Biochemist: The target is VapC, an archaeal tRNA(fMet)-specific endonuclease, and the binder is an antibody Fv.

Target sequence: MRFVDSNVFVYHLAADPVYGKTAKSLLEKIERGERSATSTLVVTQVCSYLRWKGRQSVIPLFLSLLKQLTSLDKVETHILDFEEARDIQSELNLSWSMWDDIVIATQMKRLNLREIYSNDNDFDKIPWIKRIF

Starting design: VH: QITLKESGPTLVKPTQTLTLTCTVSGFSLTDHNVHWIRQPPGKALEWLGVISYYNLKLYNAAFMSRLTITKDNSKNQVVLTMNNMDPVDTATYYCARAEFLNGYFDYWGQGTLVTVSS VL: DIQMTQSPSSLSASVGDRVTITCKASQDIEKNLAWYQQKPGKAPKLLIYDASKRHTGVPDRFSGSGYGTDFTFTISSLQPEDIATYFCQQFNSFPFTFGQGTKLEIK

This is the structural model for those sequences.
């Protein structure tokens, strides 16, 4: 079971010329039944990206995509995820620029997940995470 | 060459179901959204709905109770079905393409006039 | 639904004239506005997107401006081939909505 980072959705929705085909392939695996998870933090990140691009009308389509991906669990973000992220940031001495990645890493740890679909190399600095892209 | 072409009946009786087919070429339905828009004679264009590249659908609330959009990626076809046709539904029906995140239509079909009368 | 109010509904001008058409949205649509040209019996043709950007192959005499609720479309020097009806369209929110159109004629 793998966690799905926001950049996978972003590259797919934007049809990124470099990474869009890879993102589409990963989402097709999930559509075909691969068990996966994402969190409401990731959902907010994607919606904020669409708003930042002035493409807010795509938000309903993105939310419908999430609903259609029935093998993708959409887990809530808890205040304890942020508290644990602070402790992990300190313990591993990670850059504050990685804050969202650290919160995602705590969500993965709470869910007992070790693998993430992401193009973000910063996940390579977190010892219990294997990044796939 | 990117093209869209609407096909189907030009005359429909009141209460019957309209089925229109949009056949596309020069792009993949797995990479682009297709919208249906209609234009009643002498009136403004009306947006009917969209089917996304990921097979997601959204309909104008004014039509959603009688409107269905489906597609077949392997046949390059998008199908509009509209139930319970009425003379006020007389219009030219278009399919149109939107690039990925865009809500404006860079390629349109030529349109097909559908007349609803006894 | 976001209502798009376009004016004038028709207009007559001479070749070489500057033509201005306005479009007003009932709520803030930021820059999410497009302009189309429609000739009789033809599908609309995209001219302007994101309020001010010309679509590929559109002549420089066509321009657009505006942000929020008030938008302007301009033909800097009217040509005979510009006889058409012009529409605005918002794409800020579903359902997408269109102006009633401005029919442009040559004197």
């Amino acid at each position: 079971m793998r966690f799905v980072d926001s950049n996978v959705f972003v590259y797919h929705l934007a049809a990124d010329p470099v990474y869009g085909k890879t993102a589409k392939s990963l989402l097709e695996k999930i559509e075909r039944g691969e068990r996966s998870a994402t969190s409401t933090l990731v959902v907010t990140q994607v919606c904020s990206y669409l708003r930042w691009k002035g493409r807010q009308s795509v938000i309903p389509l993105f939310l419908s995509l999430l609903k259609q991906l029935t093998s993708l669990d959409k887990v809530e973000t808890h205040i304890l995820d942020f508290e644990e992220a602070r402790d992990i940031q300190s313990e591993l001495n990670l850059s504050w620029s990685m804050w969202d990645d650290i919160v995602i890493a705590t969500q993965m740890k709470r869910l007992n997940l070790r693998e993430i679909y992401s193009n973000d190399n910063d996940f390579d600095k977190i010892p219990w995470i294997k990044r796939i892209f | 060459q990117i093209t869209l072409k609407e096909s189907g009946p030009t005359l429909v009786k009141p209460t019957q179901t309209l089925t229109l087919t949009c056949t596309v070429s020069g792009f993949s339905l797995t990479d682009h959204n297709v919208h249906w828009i209609r234009q009643p004679p002498g009136k403004a264009l009306e947006w009917l709905g969209v089917i996304s590249y990921y097979n997601l659908k959204l309909y104008n609330a004014a039509f959603m109770s009688r409107l269905t959009i489906t597609k077949d990626n392997s046949k390059n076809q998008v199908v509009l079905t509209m139930n319970n046709m009425d003379p006020v539904d007389t219009a030219t029906y278009y399919c149109a393409r939107a690039e990925f995140l865009n809500g404006y239509f860079d390629y349109w079909g030529q349109g097909t006039l559908v007349t609803v009368s006894s | 639904d976001i209502q798009m109010t376009q004016s004038p509904s028709s207009l007559s001008a001479s070749v070489g004239d500057r033509v201005t058409i306005t479009c007003k949205a009932s709520q803030d649509i930021e820059k999410n506005l497009a302009w189309y040209q429609q000739k009789p019996g033809k599908a609309p043709k995209l001219l302007i997107y994101d309020a001010s950007k010309r679509h590929t192959g559109v002549p420089d005499r066509f321009s657009g401006s505006g942000y929020g609720t008030d938008f302007t479309f301009t033909i800097s020097s009217l040509q005979p081939e510009d006889i058409a009806t012009y529409f605005c369209q918002q794409f800020n929110s579903f359902p997408f909505t269109f102006g009633q159109g401005t029919k442009l004629e040559i004197k």

What is the site like?

Structural biologist: It is mostly helical, with a hydrophobic patch that includes Leu13, Leu61 and Leu65, and charged residues such as Lys24, Glu31, Arg51 and Arg55. All structures and binding effects here are computed predictions, with no experimental measurements behind them. Antibody residues carry a VH or VL label and are numbered sequentially along each chain; unlabelled residues belong to VapC.

Biochemist: Call the best design at each point the parent. What does valine in place of VH Leu56 do?

Structural biologist: That CDR-H2 leucine rests against Ser64, Leu65 and Gln68. Computed binding goes up sharply, and this mutant becomes the parent. Valine trades Gln68 for Leu61, which suggests that a compact side chain sits better on the hydrophobic face of this helix.

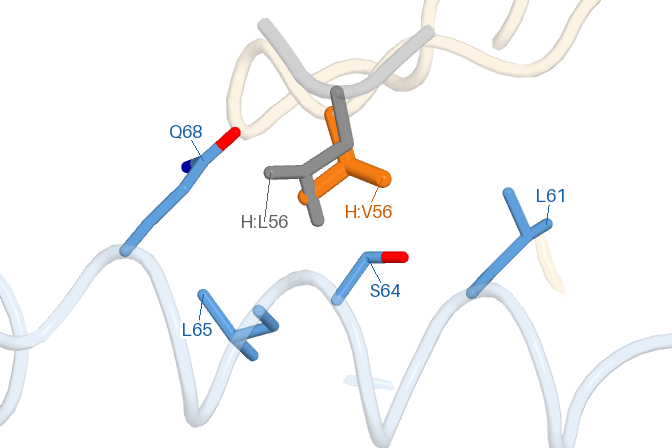
Valine in place of VH Leu56, with the old side chain gray, the new one orange, and target Leu61, Ser64, Leu65 and Gln68 blue. Throughout, dashed lines are the polar contacts of just the one model drawn; a bond that most other predictions lack is treated as absent in the text.

Biochemist: And tryptophan in place of VH Val56?

Structural biologist: Valine contacts Leu61, Ser64 and Leu65. The mutant scores far below the parent. The tryptophan cannot be placed reliably in the model, so excess bulk is only a plausible explanation.

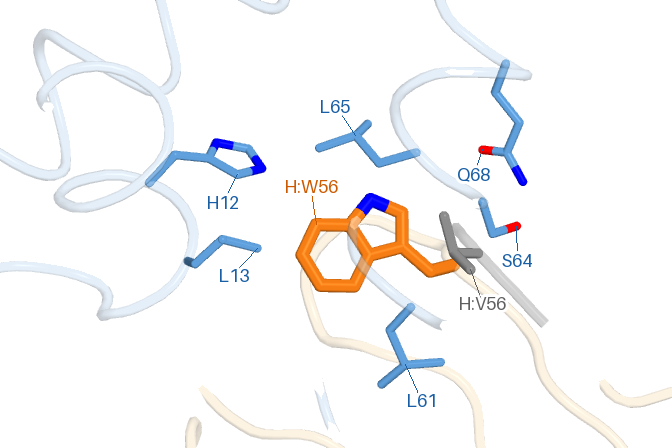
Tryptophan in place of VH Val56, shown with target Leu61, Ser64, Leu65 and Gln68.

Biochemist: What about isoleucine in place of VH Tyr54?

Structural biologist: This CDR-H2 tyrosine lies against His12, Leu13 and Leu65. The substitution is predicted to weaken binding. Isoleucine gains a backbone hydrogen bond to Gln68 but loses Leu13, while VL Phe91 loses its bond to Ser57 and VL Phe94 leaves Leu61. The cost may therefore be spread across the interface.

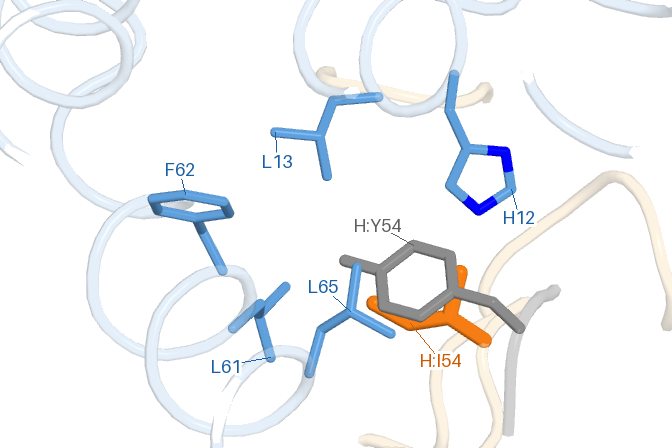
Isoleucine in place of VH Tyr54, with target His12, Leu13 and Leu65.

Biochemist: How does arginine in place of VH Leu58 fare?

Structural biologist: The leucine, also in CDR-H2, touches Leu61. Computed binding is about the same, so the parent stays. Arginine only grazes Pro60 and Leu61, but VL Phe94 picks up Pro60, perhaps compensating.

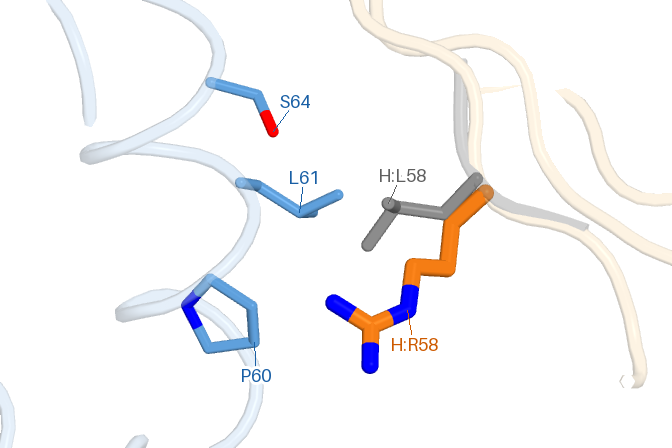
Arginine in place of VH Leu58, with target Pro60, Leu61 and Ser64.

Biochemist: Suppose a mutant has histidine in place of VH Tyr54, tyrosine in place of VH Leu58 and tryptophan in place of VL Phe96.

Structural biologist: In the parent, VH Tyr54 meets His12, Leu13 and Leu65, VH Leu58 meets Leu61, and VL Phe96 in CDR-L3 meets Ser57. The combination is expected to reduce affinity greatly. Histidine hydrogen-bonds to His12 and Glu31, tyrosine adds Pro60, and tryptophan keeps Ser57. However, VH Leu101 loses Val58, VL Phe94 loses Ser57, and VL Lys31 comes near the similarly charged Arg55. Those shifts may outweigh the gains, though no single substitution can be blamed.

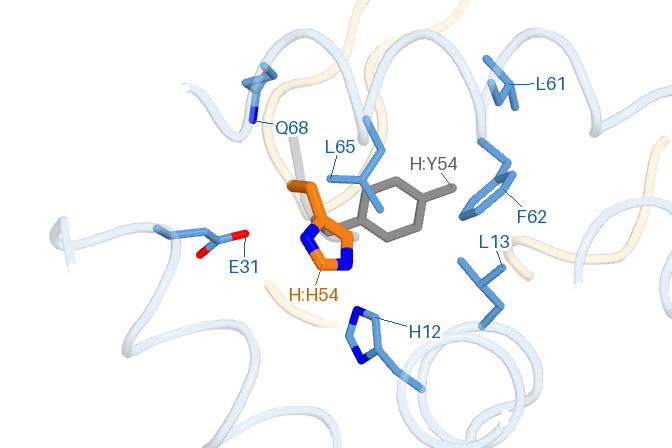
Histidine in place of VH Tyr54, with target His12, Glu31, Leu65 and Gln68.

Biochemist: What does tyrosine in place of VL Phe94 do?

Structural biologist: That CDR-L3 ring covers Ser57 and Leu61. The substitution is predicted to be tolerated, without enough benefit to be kept. Tyrosine retains only Ser57, and VL Phe91 loses its hydrogen bond, so the contacts do not explain the even result.

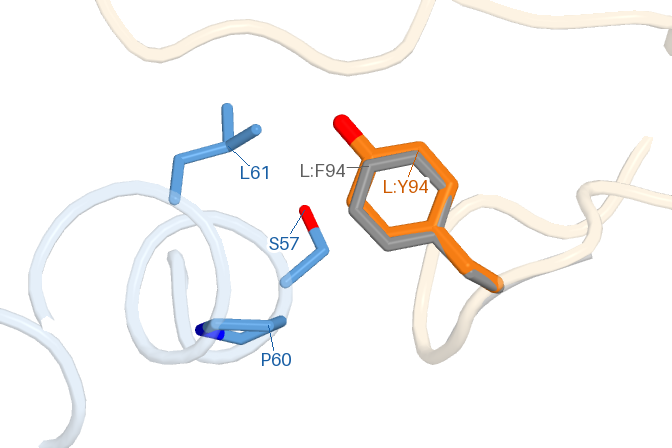
Tyrosine in place of VL Phe94, with target Ser57, Pro60 and Leu61.

Biochemist: How about serine in place of VH Tyr53, leucine in place of VH Phe100 and aspartate in place of VH Asn102?

Structural biologist: The CDR-H2 tyrosine leans on His12 and hydrogen-bonds to the backbone of His12 and Leu13. In CDR-H3, the phenylalanine skims Leu13 and Val58, and the asparagine hydrogen-bonds to Arg55. Together the substitutions are predicted to strengthen binding, and all three enter the parent.

Serine hardly reaches His12, but leucine settles against His12 and Leu13, and aspartate forms a salt bridge with Arg55. Nearby, VH Tyr54 trades Leu13 for Glu31, and VH Leu101 loses Val58. Closer CDR-H3 packing and charge pairing could both contribute, but their shares cannot be separated.

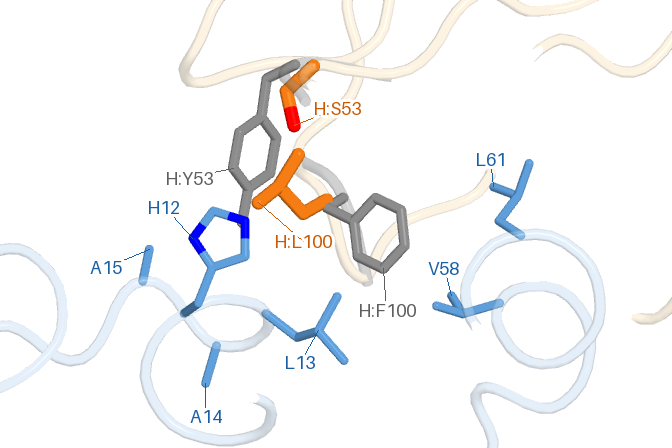
Leucine in place of VH Phe100 and serine in place of VH Tyr53, with target His12, Leu13 and Val58.

Biochemist: Now take isoleucine in place of VH Leu101, isoleucine in place of VL Phe91 and tryptophan in place of VL Phe96.

Structural biologist: VH Leu101 contacts Leu13, Ala14 and Arg55, and its backbone bonds to Arg55. VL Phe91 bonds to Ser57 through its backbone, and VL Phe96 rests on that serine. Computed binding goes down steeply. No dependable bound structure emerges, so contacts offer no explanation. Both mutants with VL Trp96 fare badly, but neither isolates it.

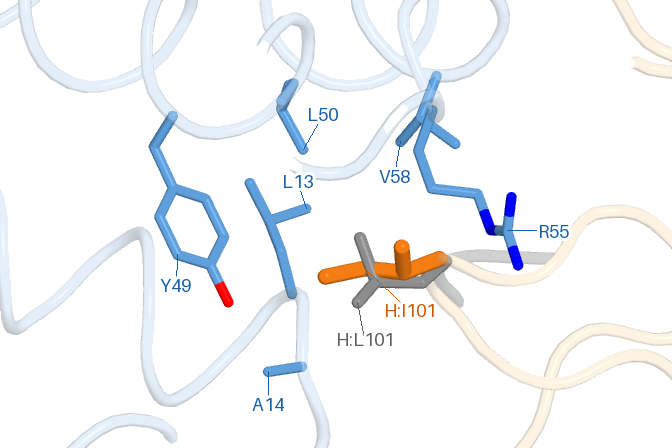
Isoleucine in place of VH Leu101, with target Leu13, Ala14, Arg55 and Val58.

Biochemist: What happens with serine in place of VH Tyr54, aspartate in place of VH Asn55 and glutamate in place of VH Asp102?

Structural biologist: The tyrosine now contacts His12, Leu27, Glu31 and Leu65, with a backbone bond to Gln68. VH Asn55 brushes Gln68, and VH Asp102 pairs with Arg55. This mutant scores about level with the parent and is set aside.

Serine keeps only the backbone bond, the new aspartate sits near the negative Glu31, and VH Leu101 loses Leu13 and Ala14. Glutamate preserves the salt bridge, and VL Asn32 gains a hydrogen bond to Arg55. It is unclear why so much lost packing costs so little.

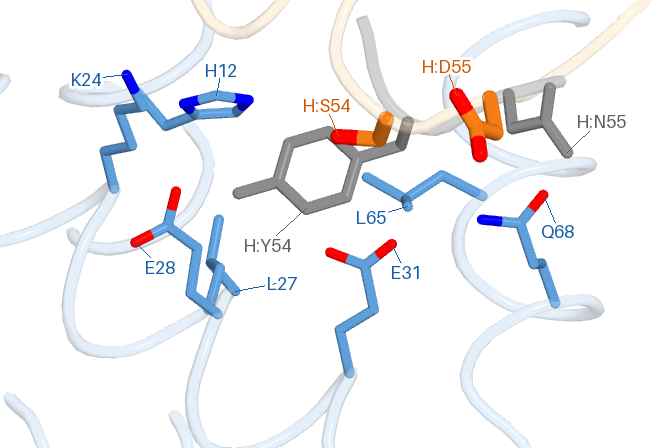
Serine in place of VH Tyr54 and aspartate in place of VH Asn55, with target His12, Glu31, Leu65 and Gln68.

Biochemist: And phenylalanine in place of VH Val56?

Structural biologist: Valine still sits on Leu61, Ser64 and Leu65. The substitution is predicted to be damaging. The ring loses Leu65, and VH Leu101 loses Leu13. Taken with leucine and tryptophan, this suggests that larger side chains fit poorly here.

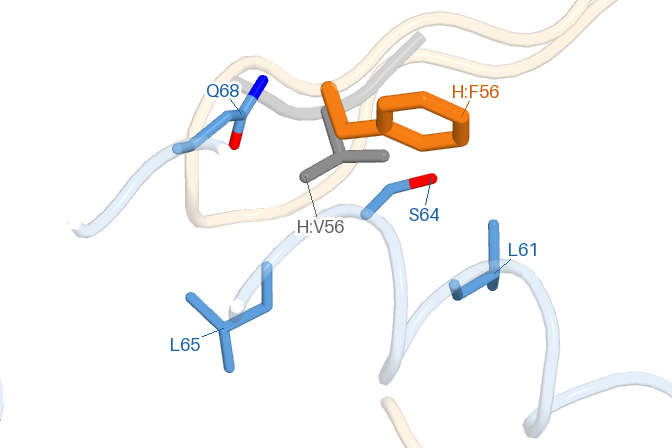
Phenylalanine in place of VH Val56, with target Leu61, Ser64 and Leu65.

Biochemist: What about glutamate in place of VH Leu100, aspartate in place of VH Leu101 and serine in place of VL Asn32?

Structural biologist: Between them, the leucines cover His12, Leu13, Ala14 and Arg55, while the CDR-L1 asparagine bonds to the Gly54 backbone. The set is predicted to weaken binding greatly. Serine keeps that bond, but glutamate loses Leu13, and aspartate gives up packing against Ala14 and Arg55 while gaining a salt bridge to Lys53. Stripping water from two carboxylates beside a hydrophobic patch probably costs more than that bridge returns.

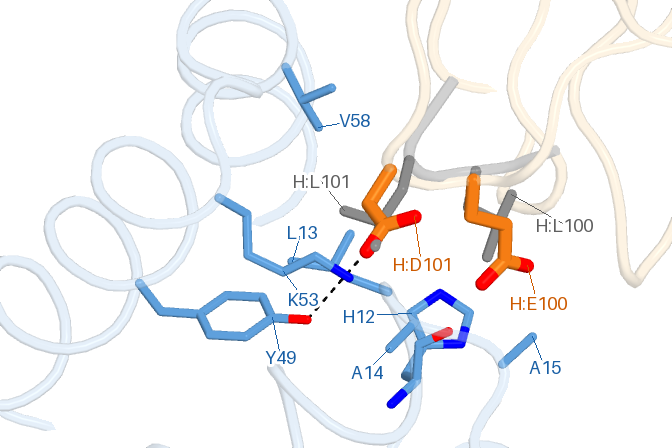
Aspartate in place of VH Leu101 and glutamate in place of VH Leu100, with target His12, Leu13, Ala14 and Lys53.

Biochemist: How does arginine in place of VH Tyr54 fare?

Structural biologist: The tyrosine lies among His12, Leu27, Glu31 and Leu65. Arginine is expected to enhance affinity, and it joins the parent. It loses Leu27 but keeps the other contacts, including the backbone bond to Gln68, and adds salt bridges to Glu28 and Glu31. Its long stem appears to stand in for the ring while its positive tip reaches the acidic pair.

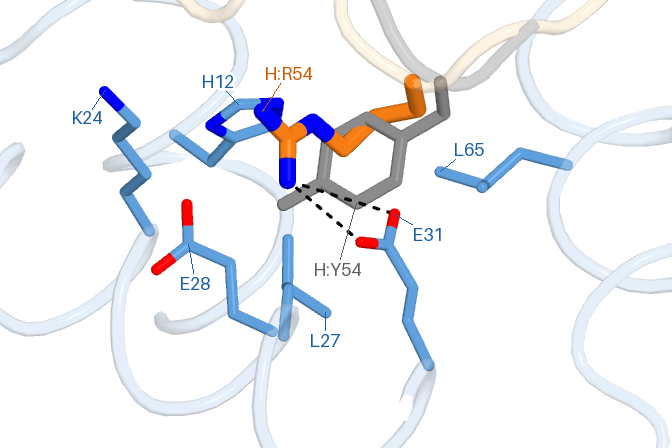
Arginine in place of VH Tyr54, with target His12, Glu28, Glu31 and Leu65.

Biochemist: And threonine in place of VH Ser53?

Structural biologist: Serine makes only glancing contact with His12. The mutant scores below the parent. Threonine touches His12 just as lightly, so the contacts leave the drop unexplained.

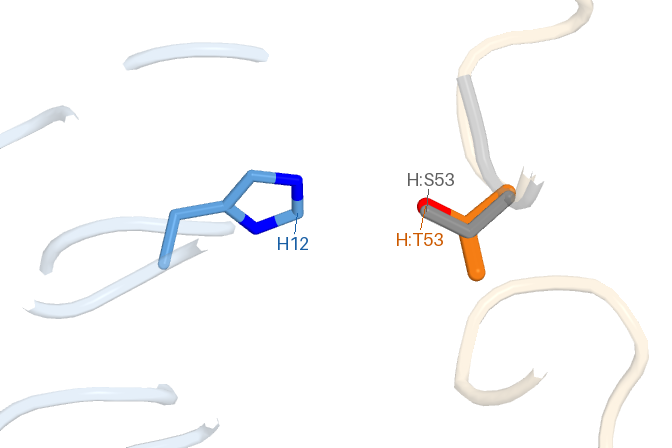
Threonine in place of VH Ser53, with target His12.

Biochemist: What does tyrosine in place of VL Phe94 do in this parent?

Structural biologist: The phenylalanine now spans Ser57, Pro60 and Leu61. Again computed binding is essentially unchanged, and phenylalanine stays. Tyrosine makes the same contacts, so its hydroxyl seems to add little.

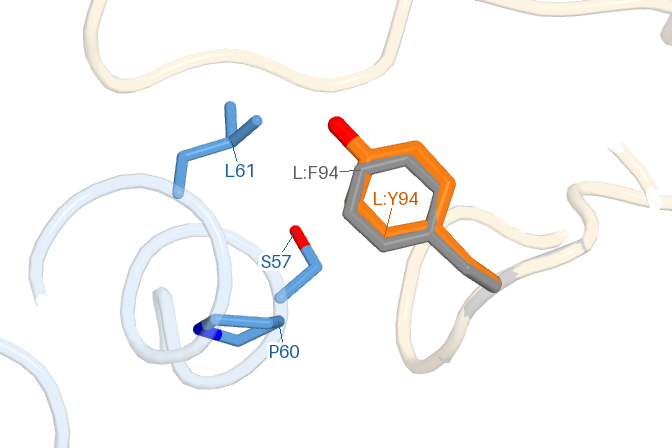
Tyrosine in place of VL Phe94, beside target Ser57, Pro60 and Leu61.

Biochemist: Consider proline in place of VH Val56, tyrosine in place of VL Phe91 and phenylalanine in place of VL Asn92.

Structural biologist: Valine contacts Leu61, Ser64 and Leu65, the VL Phe91 backbone bonds to Ser57, and VL Asn92 touches and hydrogen-bonds to Gln56. Computed binding goes down. Proline trades Leu61 for Gln68, although VH Val50 picks up Leu61. Tyrosine keeps the Ser57 bond, and the new phenylalanine lies against Gln56 and bonds to it through its backbone, while VL Glu30 loses its own Gln56 bond. Either the shifted packing or the altered hydrogen bonding could be responsible.

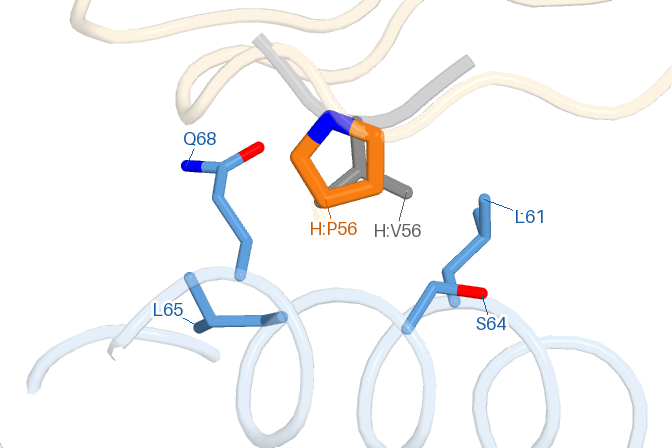
Proline in place of VH Val56, with target Leu61, Ser64, Leu65 and Gln68.

Biochemist: What about isoleucine in place of VH Leu100, aspartate in place of VL Asn92 and leucine in place of VL Phe94?

Structural biologist: VH Leu100 contacts His12 and Leu13, VL Asn92 holds Gln56, and VL Phe94 spans Ser57, Pro60 and Leu61. The combination is predicted to be roughly neutral and is not kept. Isoleucine retains only Leu13 and leucine only Pro60, while aspartate keeps Gln56 and adds a backbone bond to Ser57. VH Leu58 gains Pro60, and VH Leu101 swaps packing against Leu13 and Ala14 for a backbone bond to Leu13. Gains and losses may cancel.

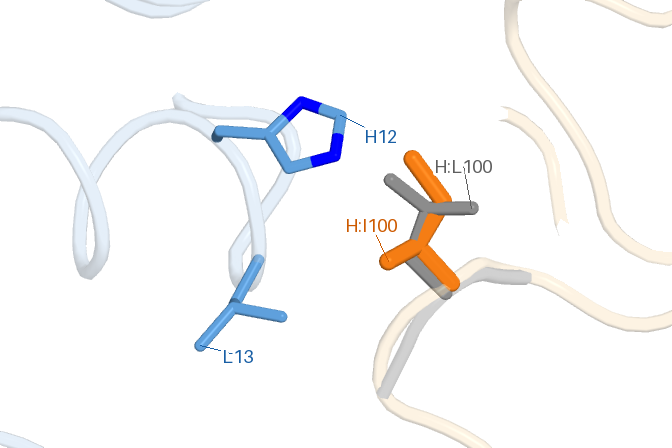
Isoleucine in place of VH Leu100, with target His12 and Leu13.

Biochemist: Which design ranks highest overall?

Structural biologist: The one with VH Ser53, Arg54, Val56, Leu100 and Asp102, all on VH, and an unchanged VL. It scores far above the start, and its interface is predicted with confidence.

Its sequence: VH: QITLKESGPTLVKPTQTLTLTCTVSGFSLTDHNVHWIRQPPGKALEWLGVISSRNVKLYNAAFMSRLTITKDNSKNQVVLTMNNMDPVDTATYYCARAELLDGYFDYWGQGTLVTVSS VL: DIQMTQSPSSLSASVGDRVTITCKASQDIEKNLAWYQQKPGKAPKLLIYDASKRHTGVPDRFSGSGYGTDFTFTISSLQPEDIATYFCQQFNSFPFTFGQGTKLEIK

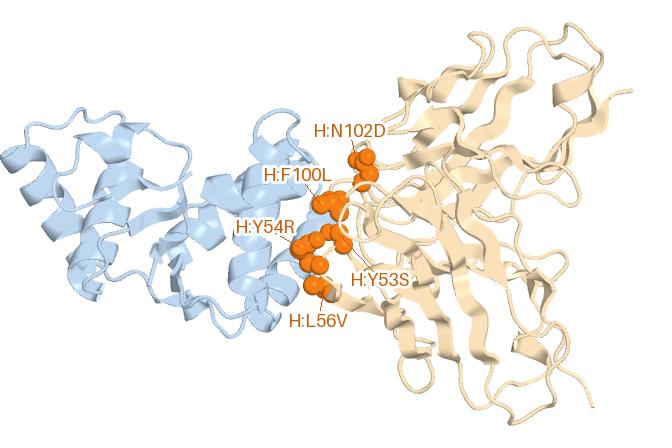
The whole final complex, with the target pale blue, the binder pale orange and the side chains that differ from the start as orange spheres.

Biochemist: So what does this target want from a binder?

Structural biologist: The predictions favor a compact hydrophobic residue, valine, at VH position 56 against Leu61 and Leu65, and arginine at VH position 54 to pair with Glu28 and Glu31. Single substitutions support both. As a group, they also favor a small serine at VH position 53, leucine at VH position 100 against His12 and Leu13, and an acidic residue at VH position 102 facing Arg55.

The modelled interface also rests on VH Leu101 against Leu13 and Ala14, on CDR-L3 around Gln56 and Ser57, and on salt bridges that no mutant probes directly: VH Asp31 to Lys24, VL Glu30 to Arg51 and VL Asp50 to Arg55. VH position 58 and VL position 94 accept some variation.

The predictions argue against bulky residues at VH position 56, isoleucine at VH position 54 and threonine at VH position 53. Acidic residues at VH positions 100 and 101 and tryptophan at VL position 96 also look unfavorable, though that evidence comes only from combined substitutions.